Biochemist: We start from a 75-residue minibinder against the bacterial ribonuclease VapC.

Starting design: MSKKEKIKDIRDTAKYLREHFISAFNARFEIARKEAKEEGKMKEFKKVYYRELGKFLKRLKHIHDEGEKEVAKYQ

Target: MNSLDTNILLYAVNRDCAEHGACKDLVDSALREPEVWIVAEQVWFELYRLLRNPAVLARPLGASQAADLVSWYRNSSGWMQCAWTPRLMKQLHTQWGQEQFPARRSFDLILAVTLKAHGVNTLYTRNTKNFADLDFFSVVDPLGEILDRRTKAQLE

The predicted pose of the binder on its target:
């Protein structure tokens, strides 16, 4: 099972960023094979807020437009959905109860615990360093993969 | 930003969203259509496809209409 975090979808929609092409290509691939993808409900809450934020998008969406985009991807992509449940609190406490756990990572940890509990083995994110040290699943930056393929093609 | 530039920006955004959704919708069903043809399951595929197409066309209209409502505030 594959999953993606919010920045992948944000960049797939944001035509004004350098990440757009690679993230759009990843999202299109996920749409073509939807049965192997699962997305946490937390992602939809975060995406809505980011789509509305003029500090994030040069051309922020209106409330209705952001709601329509979130609704379509959540309900019509064919991707599975998963959510945090109260039972996961023990697993969360194991990690964020450690003395050196940075408070700023708390929502990334909540996402990671949710995804692990639902059988995710690969997470696609632009922010791999917030997830990689958990050893929960493979963490992949789609721009890293595309750059590596282009570099290999150039050397051949 | 002038009123003219605001209107253009609103309309460009709505147009882009429609184009984005068209691309996403096509990606969602392209492989499923091929597989349904190969497996003799086109009747089942078409049932899902036309239901989702109907919802999708309403979303495209909604995006356009909401953009024009916003434009009206600057005219």
């Amino acid at each position: 099972m594959n999953s993606l975090d919010t920045n992948i979808l944000l960049y797939a929609v944001n035509r004004d960023c350098a990440e757009h092409g690679a993230c759009k290509d990843l999202v299109d691939s996920a749409l073509r094979e939807p049965e192997v993808w699962i997305v946490a409900e937390q992602v939809w809450f975060e995406l809505y807020r980011l789509l509305r934020n003029p500090a994030v998008l040069a051309r922020p969406l209106g409330a209705s437009q952001a709601a329509d985009l979130v609704s379509w991807y959540r309900n019509s992509s064919g991707w599975m959905q998963c959510a945090w449940t109260p039972r996961l609190m023990k697993q969360l406490h194991t990690q964020w109860g450690q003395e050196q756990f940075p408070a700023r990572r708390s929502f990334d940890l909540i996402l990671a615990v949710t995804l692990k509990a639902h059988g995710v083995n690969t997470l696609y994110t632009r922010n791999t360093k917030n997830f990689a040290d958990l050893d929960f699943f493979s963490v992949v930056d789609p721009l890293g993969e595309i750059l590596d393929r282009r570099t290999k093609a150039q050397l051949e | 930003m002038s009123k003219k530039e605001k209107i253009k920006d609103i309309r460009d955004t709505a147009k882009y969203l429609r184009e984005h959704f068209i691309s996403a919708f096509n990606a969602r069903f392209e492989i499923a259509r091929k597989e349904a043809k190969e497996e003799g399951k086109m009747k089942e595929f078409k049932k899902v496809y036309y239901r989702e197409l109907g919802k999708f066309l309403k979303r495209l209209k909604h995006i356009h209409d909401e953009g024009e409502k916003e434009v009206a505030k600057y005219q």

How does the binder sit?

Structural biologist: Its first helix supplies most of the interface. Binder F21, A24 and F25 gather around target W72, with binder Y16, L17 and H20 making contacts toward one end and A27, R28 and I31 toward the other. From the second helix, binder R59 and H62 reach target D68. All the structures and binding outcomes here are computed, not measured.

Biochemist: Does the first trial, R to K at position 28, compromise binding relative to the start?

Structural biologist: Yes, it is predicted to. Binder R28 rests against target P34 and S77 and hydrogen-bonds to the S77 backbone. Lysine bonds to the backbone of target S76 instead and loses that packing. The charge is unchanged, so arginine's reach and broad tip probably matter.

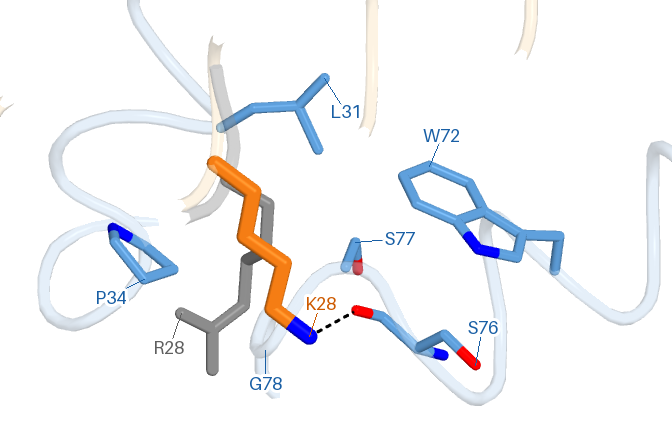
R to K at position 28 near target P34, S76 and S77, with the old side chain gray, the new one orange and target residues blue. In every panel, a dashed line is a polar contact in that particular model; some don't hold up in repeat predictions, and the text doesn't count them.

Biochemist: Would Y to H at position 16 bind more weakly than the running best, or more strongly?

Structural biologist: Probably neither; the predictions are roughly equal. Both rings hydrogen-bond to the backbone of target V13 and lie against R15. Histidine gives up the packing on V13, apparently at little cost. We keep tyrosine.

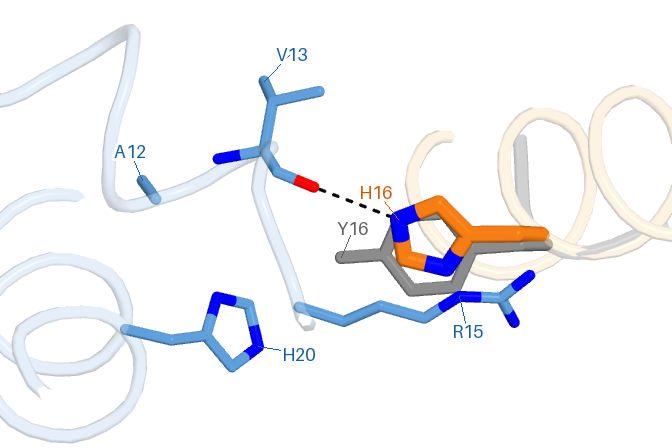
Y to H at position 16, beside target V13 and R15.

Biochemist: True or false: R to Y at position 28 makes a weaker binder.

Structural biologist: True, it is predicted to be far weaker. The variant cannot be placed reliably on the target, so its contacts are unknown. A rigid, neutral ring may be unable to reproduce arginine's hold on target P34 and S77.

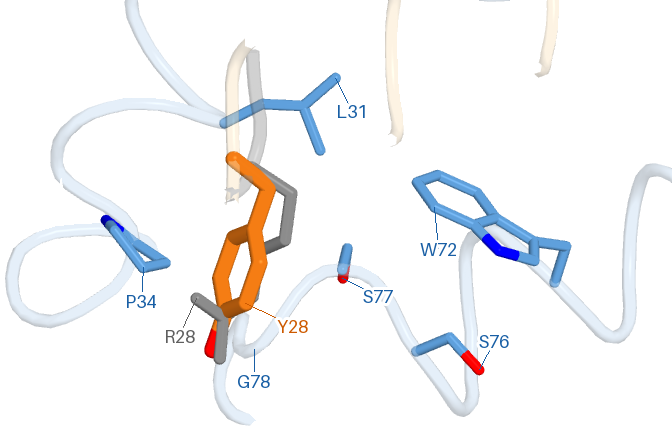
R to Y at position 28, overlaid on the earlier design's pose near target P34 and S77.

Biochemist: What does A to Y at position 24 do to binding?

Structural biologist: It greatly weakens predicted binding. The alanine sits against target W72 in the middle of the interface, and with tyrosine no trustworthy arrangement emerges. My inference is that the long, stiff ring does not fit.

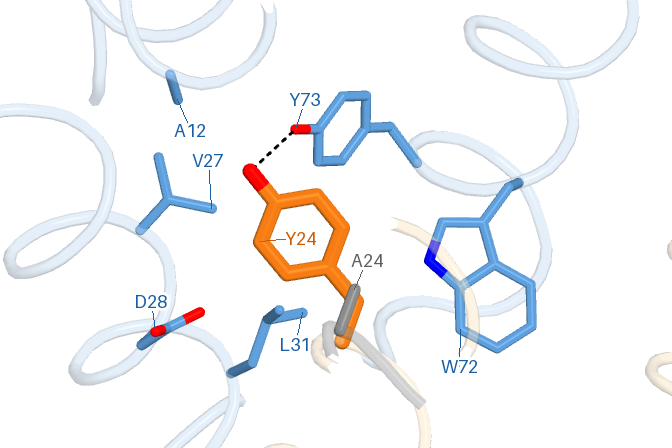
A to Y at position 24, among target L31, W72 and Y73.

Biochemist: Would A to W at position 27 tighten or loosen the grip?

Structural biologist: Loosen it considerably, as modelled. Alanine nestles against target D28 and L31, while tryptophan touches both and adds R32. Those contacts alone don't explain the loss, though the bulk may stop the helix from seating well.

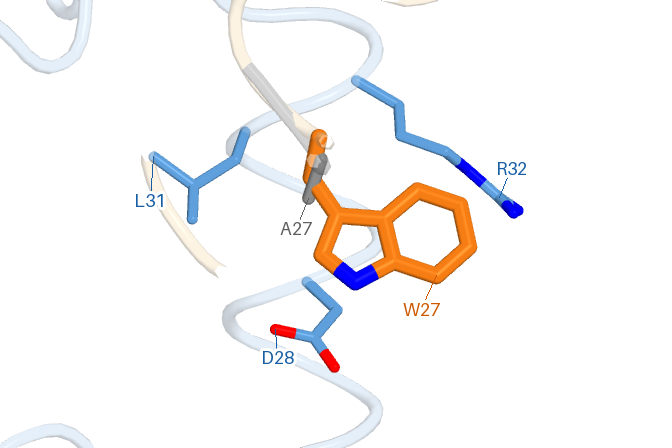
A to W at position 27, facing target D28, L31 and R32.

Biochemist: Should T to F at position 13 count as a gain in binding?

Structural biologist: No, it is predicted to be neutral. Threonine only grazes target R15, R59 and L61. Phenylalanine packs against the latter two, but binder Y16 loses its packing on target V13, and binder E66 on target S64. These may cancel out, and the start remains the running best.

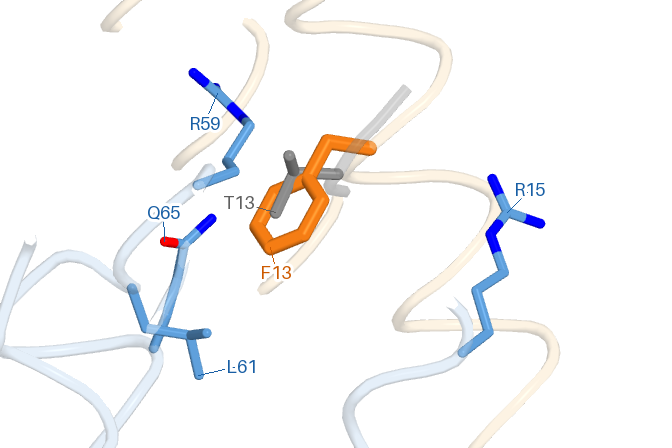
T to F at position 13, near target R15, R59 and L61.

Biochemist: Does S to D at position 23 compromise binding?

Structural biologist: No, its computed binding matches the running best. A hydrogen bond to target K24 becomes a salt bridge. The attraction may be offset by the cost of drawing charged groups away from water. Serine stays.

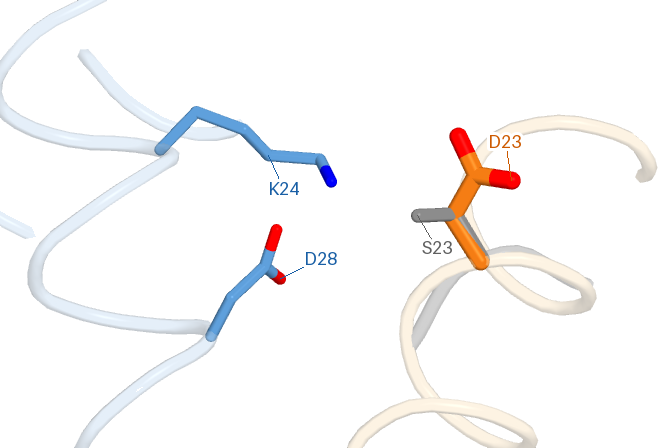
S to D at position 23, with target K24 and D28.

Biochemist: Would F to L at position 56 bind more weakly or more strongly?

Structural biologist: More strongly, by the prediction, so it becomes the running best. This second-helix phenylalanine just brushes target W72, and leucine makes no lasting target contact. Elsewhere, binder T13 gains a hydrogen bond to target R15, while binder Y16 and E66 lose some packing. Direct contacts don't explain the gain; perhaps a smaller side chain lets the helices settle better.

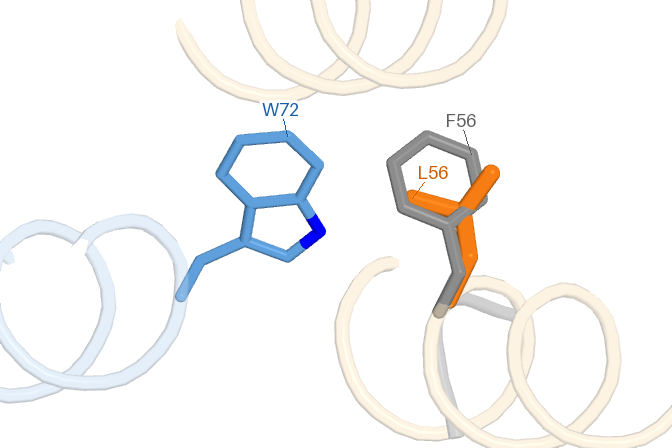
F to L at position 56, near target W72.

Biochemist: True or false: L to V at position 17 weakens binding.

Structural biologist: True, predicted binding falls. Leucine spans target L61 and Q65, whereas the shorter valine keeps only L61. Other contacts shift, including a new salt bridge from binder E19 to target R15, without making up the difference. Lost reach may be responsible, along with valine's poorer fit to helices.

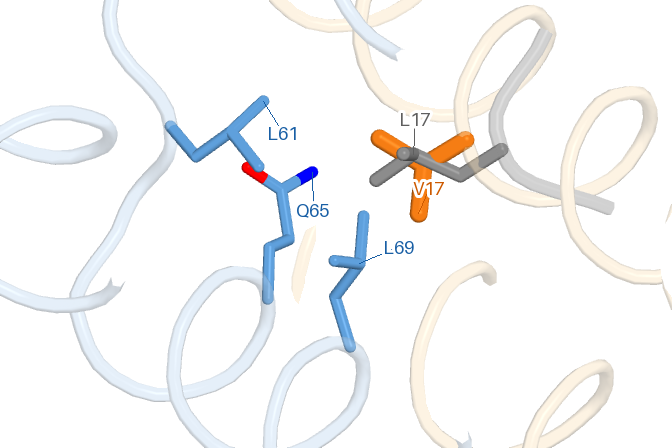
L to V at position 17, beside target L61, Q65 and L69.

Biochemist: What does H to R at position 20 do?

Structural biologist: It sharply weakens modelled binding. Histidine fits against target V13 and K24 and hydrogen-bonds to Y73. Arginine keeps a bond to Y73 and adds a salt bridge with target D28, but leaves V13 and brings positive charge close to K24. Binder S23 also loses its bond to that lysine. Repulsion and disturbed packing plausibly outweigh the new bridge.

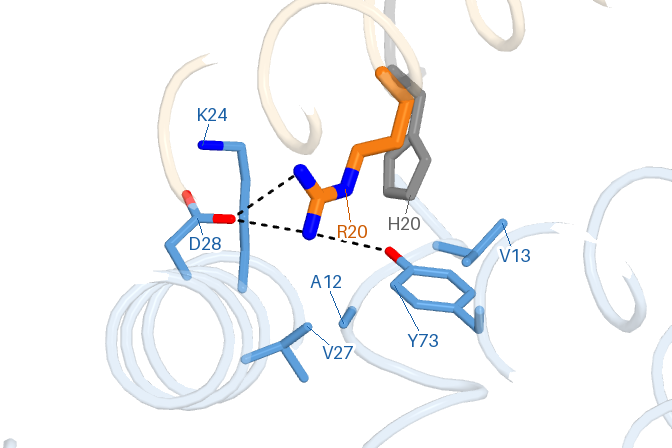
H to R at position 20, among target V13, K24, D28 and Y73.

Biochemist: Would R to I at position 59 tighten or loosen the grip?

Structural biologist: Tighten it, the prediction says, and the change joins L56 in the running best. Arginine forms a salt bridge with target D68 and hydrogen-bonds to its backbone and to target S71. Isoleucine gives those up but still packs against target D68 and W72, while binder H62 trades a hydrogen bond to target S64 for one to D68. A compact nonpolar group may be easier to bury beside the tryptophan.

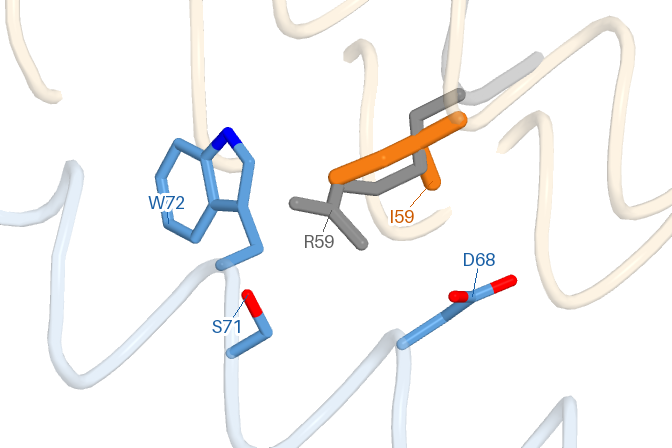
R to I at position 59, facing target D68, S71 and W72.

Biochemist: Is E to R at position 35 a gain-of-binding change?

Structural biologist: No, computed binding is about level. The binder's glutamate has no persistent partner on the target, and arginine reaches the target's own E35 to form a salt bridge. Such a peripheral pair is probably too exposed to add much, and it is not carried forward.

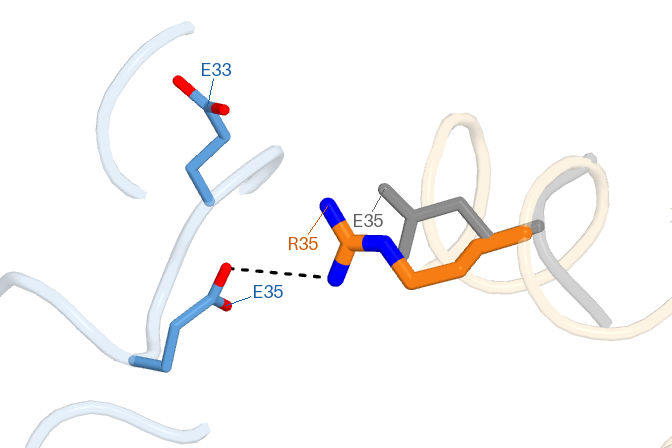
E to R at binder position 35, near target E33 and E35.

Biochemist: Does F to L at position 21 compromise binding relative to the running best?

Structural biologist: No, it is a predicted improvement, and we keep it. Leucine lies against target L69 and W72, just as phenylalanine does. Meanwhile binder R28 gains packing on target G78, and binder I63 on target D68. That suggests the smaller side chain lets both helices sit more snugly.

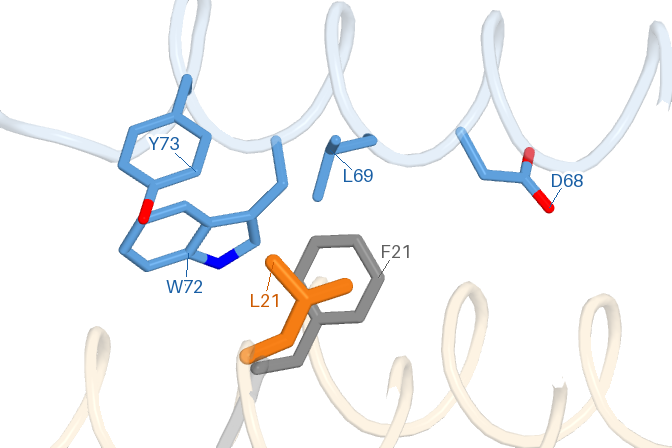
F to L at position 21, against target L69 and W72.

Biochemist: Would E to D at position 30 make binding weaker or stronger?

Structural biologist: Probably neither; the two are modelled as roughly equal. The shorter aspartate loses the salt bridge to target R32. Binder R28 also loses its bond to the target S77 backbone and shifts its packing from G78 to S76. Neither the bridge nor that bond seems essential, but the running best keeps glutamate.

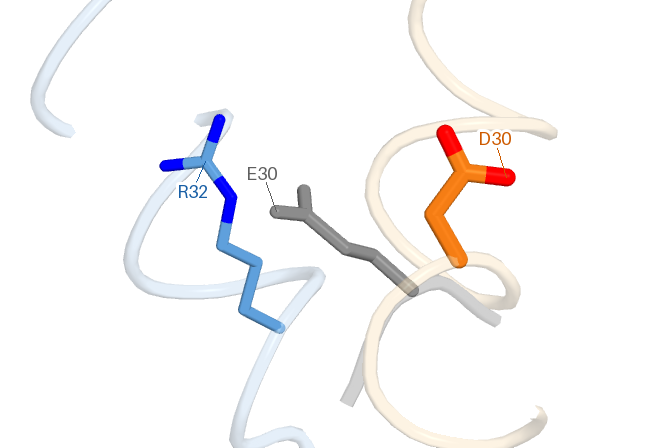
E to D at position 30, near target R32.

Biochemist: True or false: E to S at position 66 makes a weaker binder.

Structural biologist: False; expected binding barely shifts. Glutamate skims target S64, and serine hydrogen-bonds to it, while binder R28 slips off target G78. The new bond may simply replace one to water. The change is not kept.

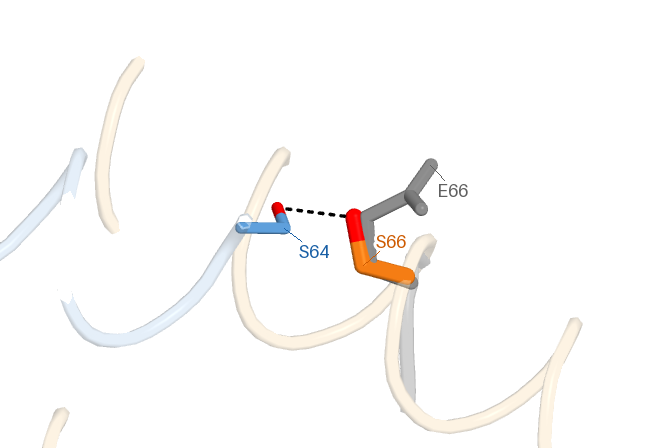
E to S at position 66, beside target S64.

Biochemist: What does A to L at position 24 do to binding?

Structural biologist: Nothing notable; predicted binding holds steady, and alanine stays. Leucine extends the contact from target W72 to K24, L31 and Y73, but among other shifts, binder H20 loses its hydrogen bond and packing with Y73. The site seems to accommodate leucine more readily than tyrosine, though at a neighbor's expense.

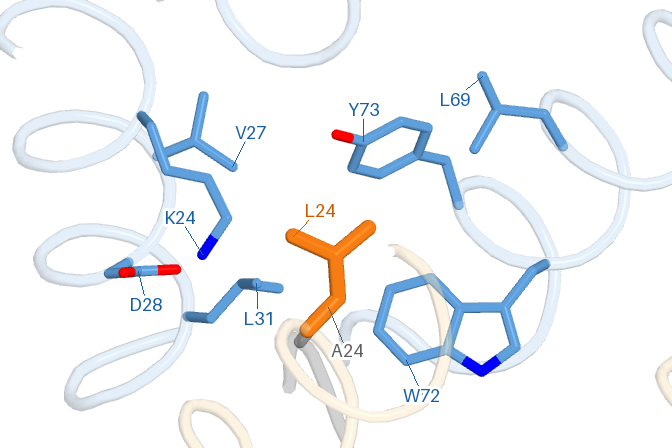
A to L at position 24, among target K24, L31, W72 and Y73.

Biochemist: Which design is best overall?

Structural biologist: The one combining F to L at position 56, R to I at position 59 and F to L at position 21. It is predicted to bind far better than the start, with a confidently modelled interface.

Final design: MSKKEKIKDIRDTAKYLREHLISAFNARFEIARKEAKEEGKMKEFKKVYYRELGKLLKILKHIHDEGEKEVAKYQ

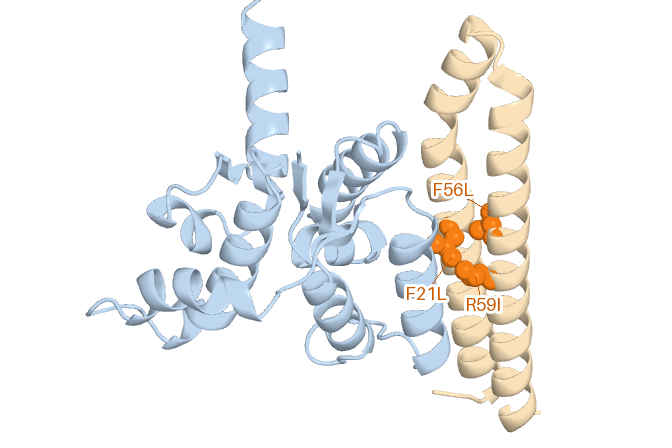
The final complex, with the target pale blue, the binder pale orange and side chains that differ from the start as orange spheres.

Biochemist: So what does this target want from a binder?

Structural biologist: The predictions favor medium-sized aliphatic side chains around target D68, L69 and W72: binder L21 and I59 in contact, with L56 just off the interface. They also favor leucine's reach at binder position 17, histidine at 20 between target V13, K24 and Y73, and arginine at 28 against the loop carrying target S77. Either tyrosine or histidine serves at binder position 16, and alanine suffices at 24 and 27, with leucine tolerated at 24.

They disfavor large aromatics at those two alanines, arginine at 20 beside the target's lysine, valine at 17, and lysine or tyrosine at 28. Extra salt bridges and hydrogen bonds around the rim bring little predicted benefit, so a good fit at the center appears to matter more than added contacts.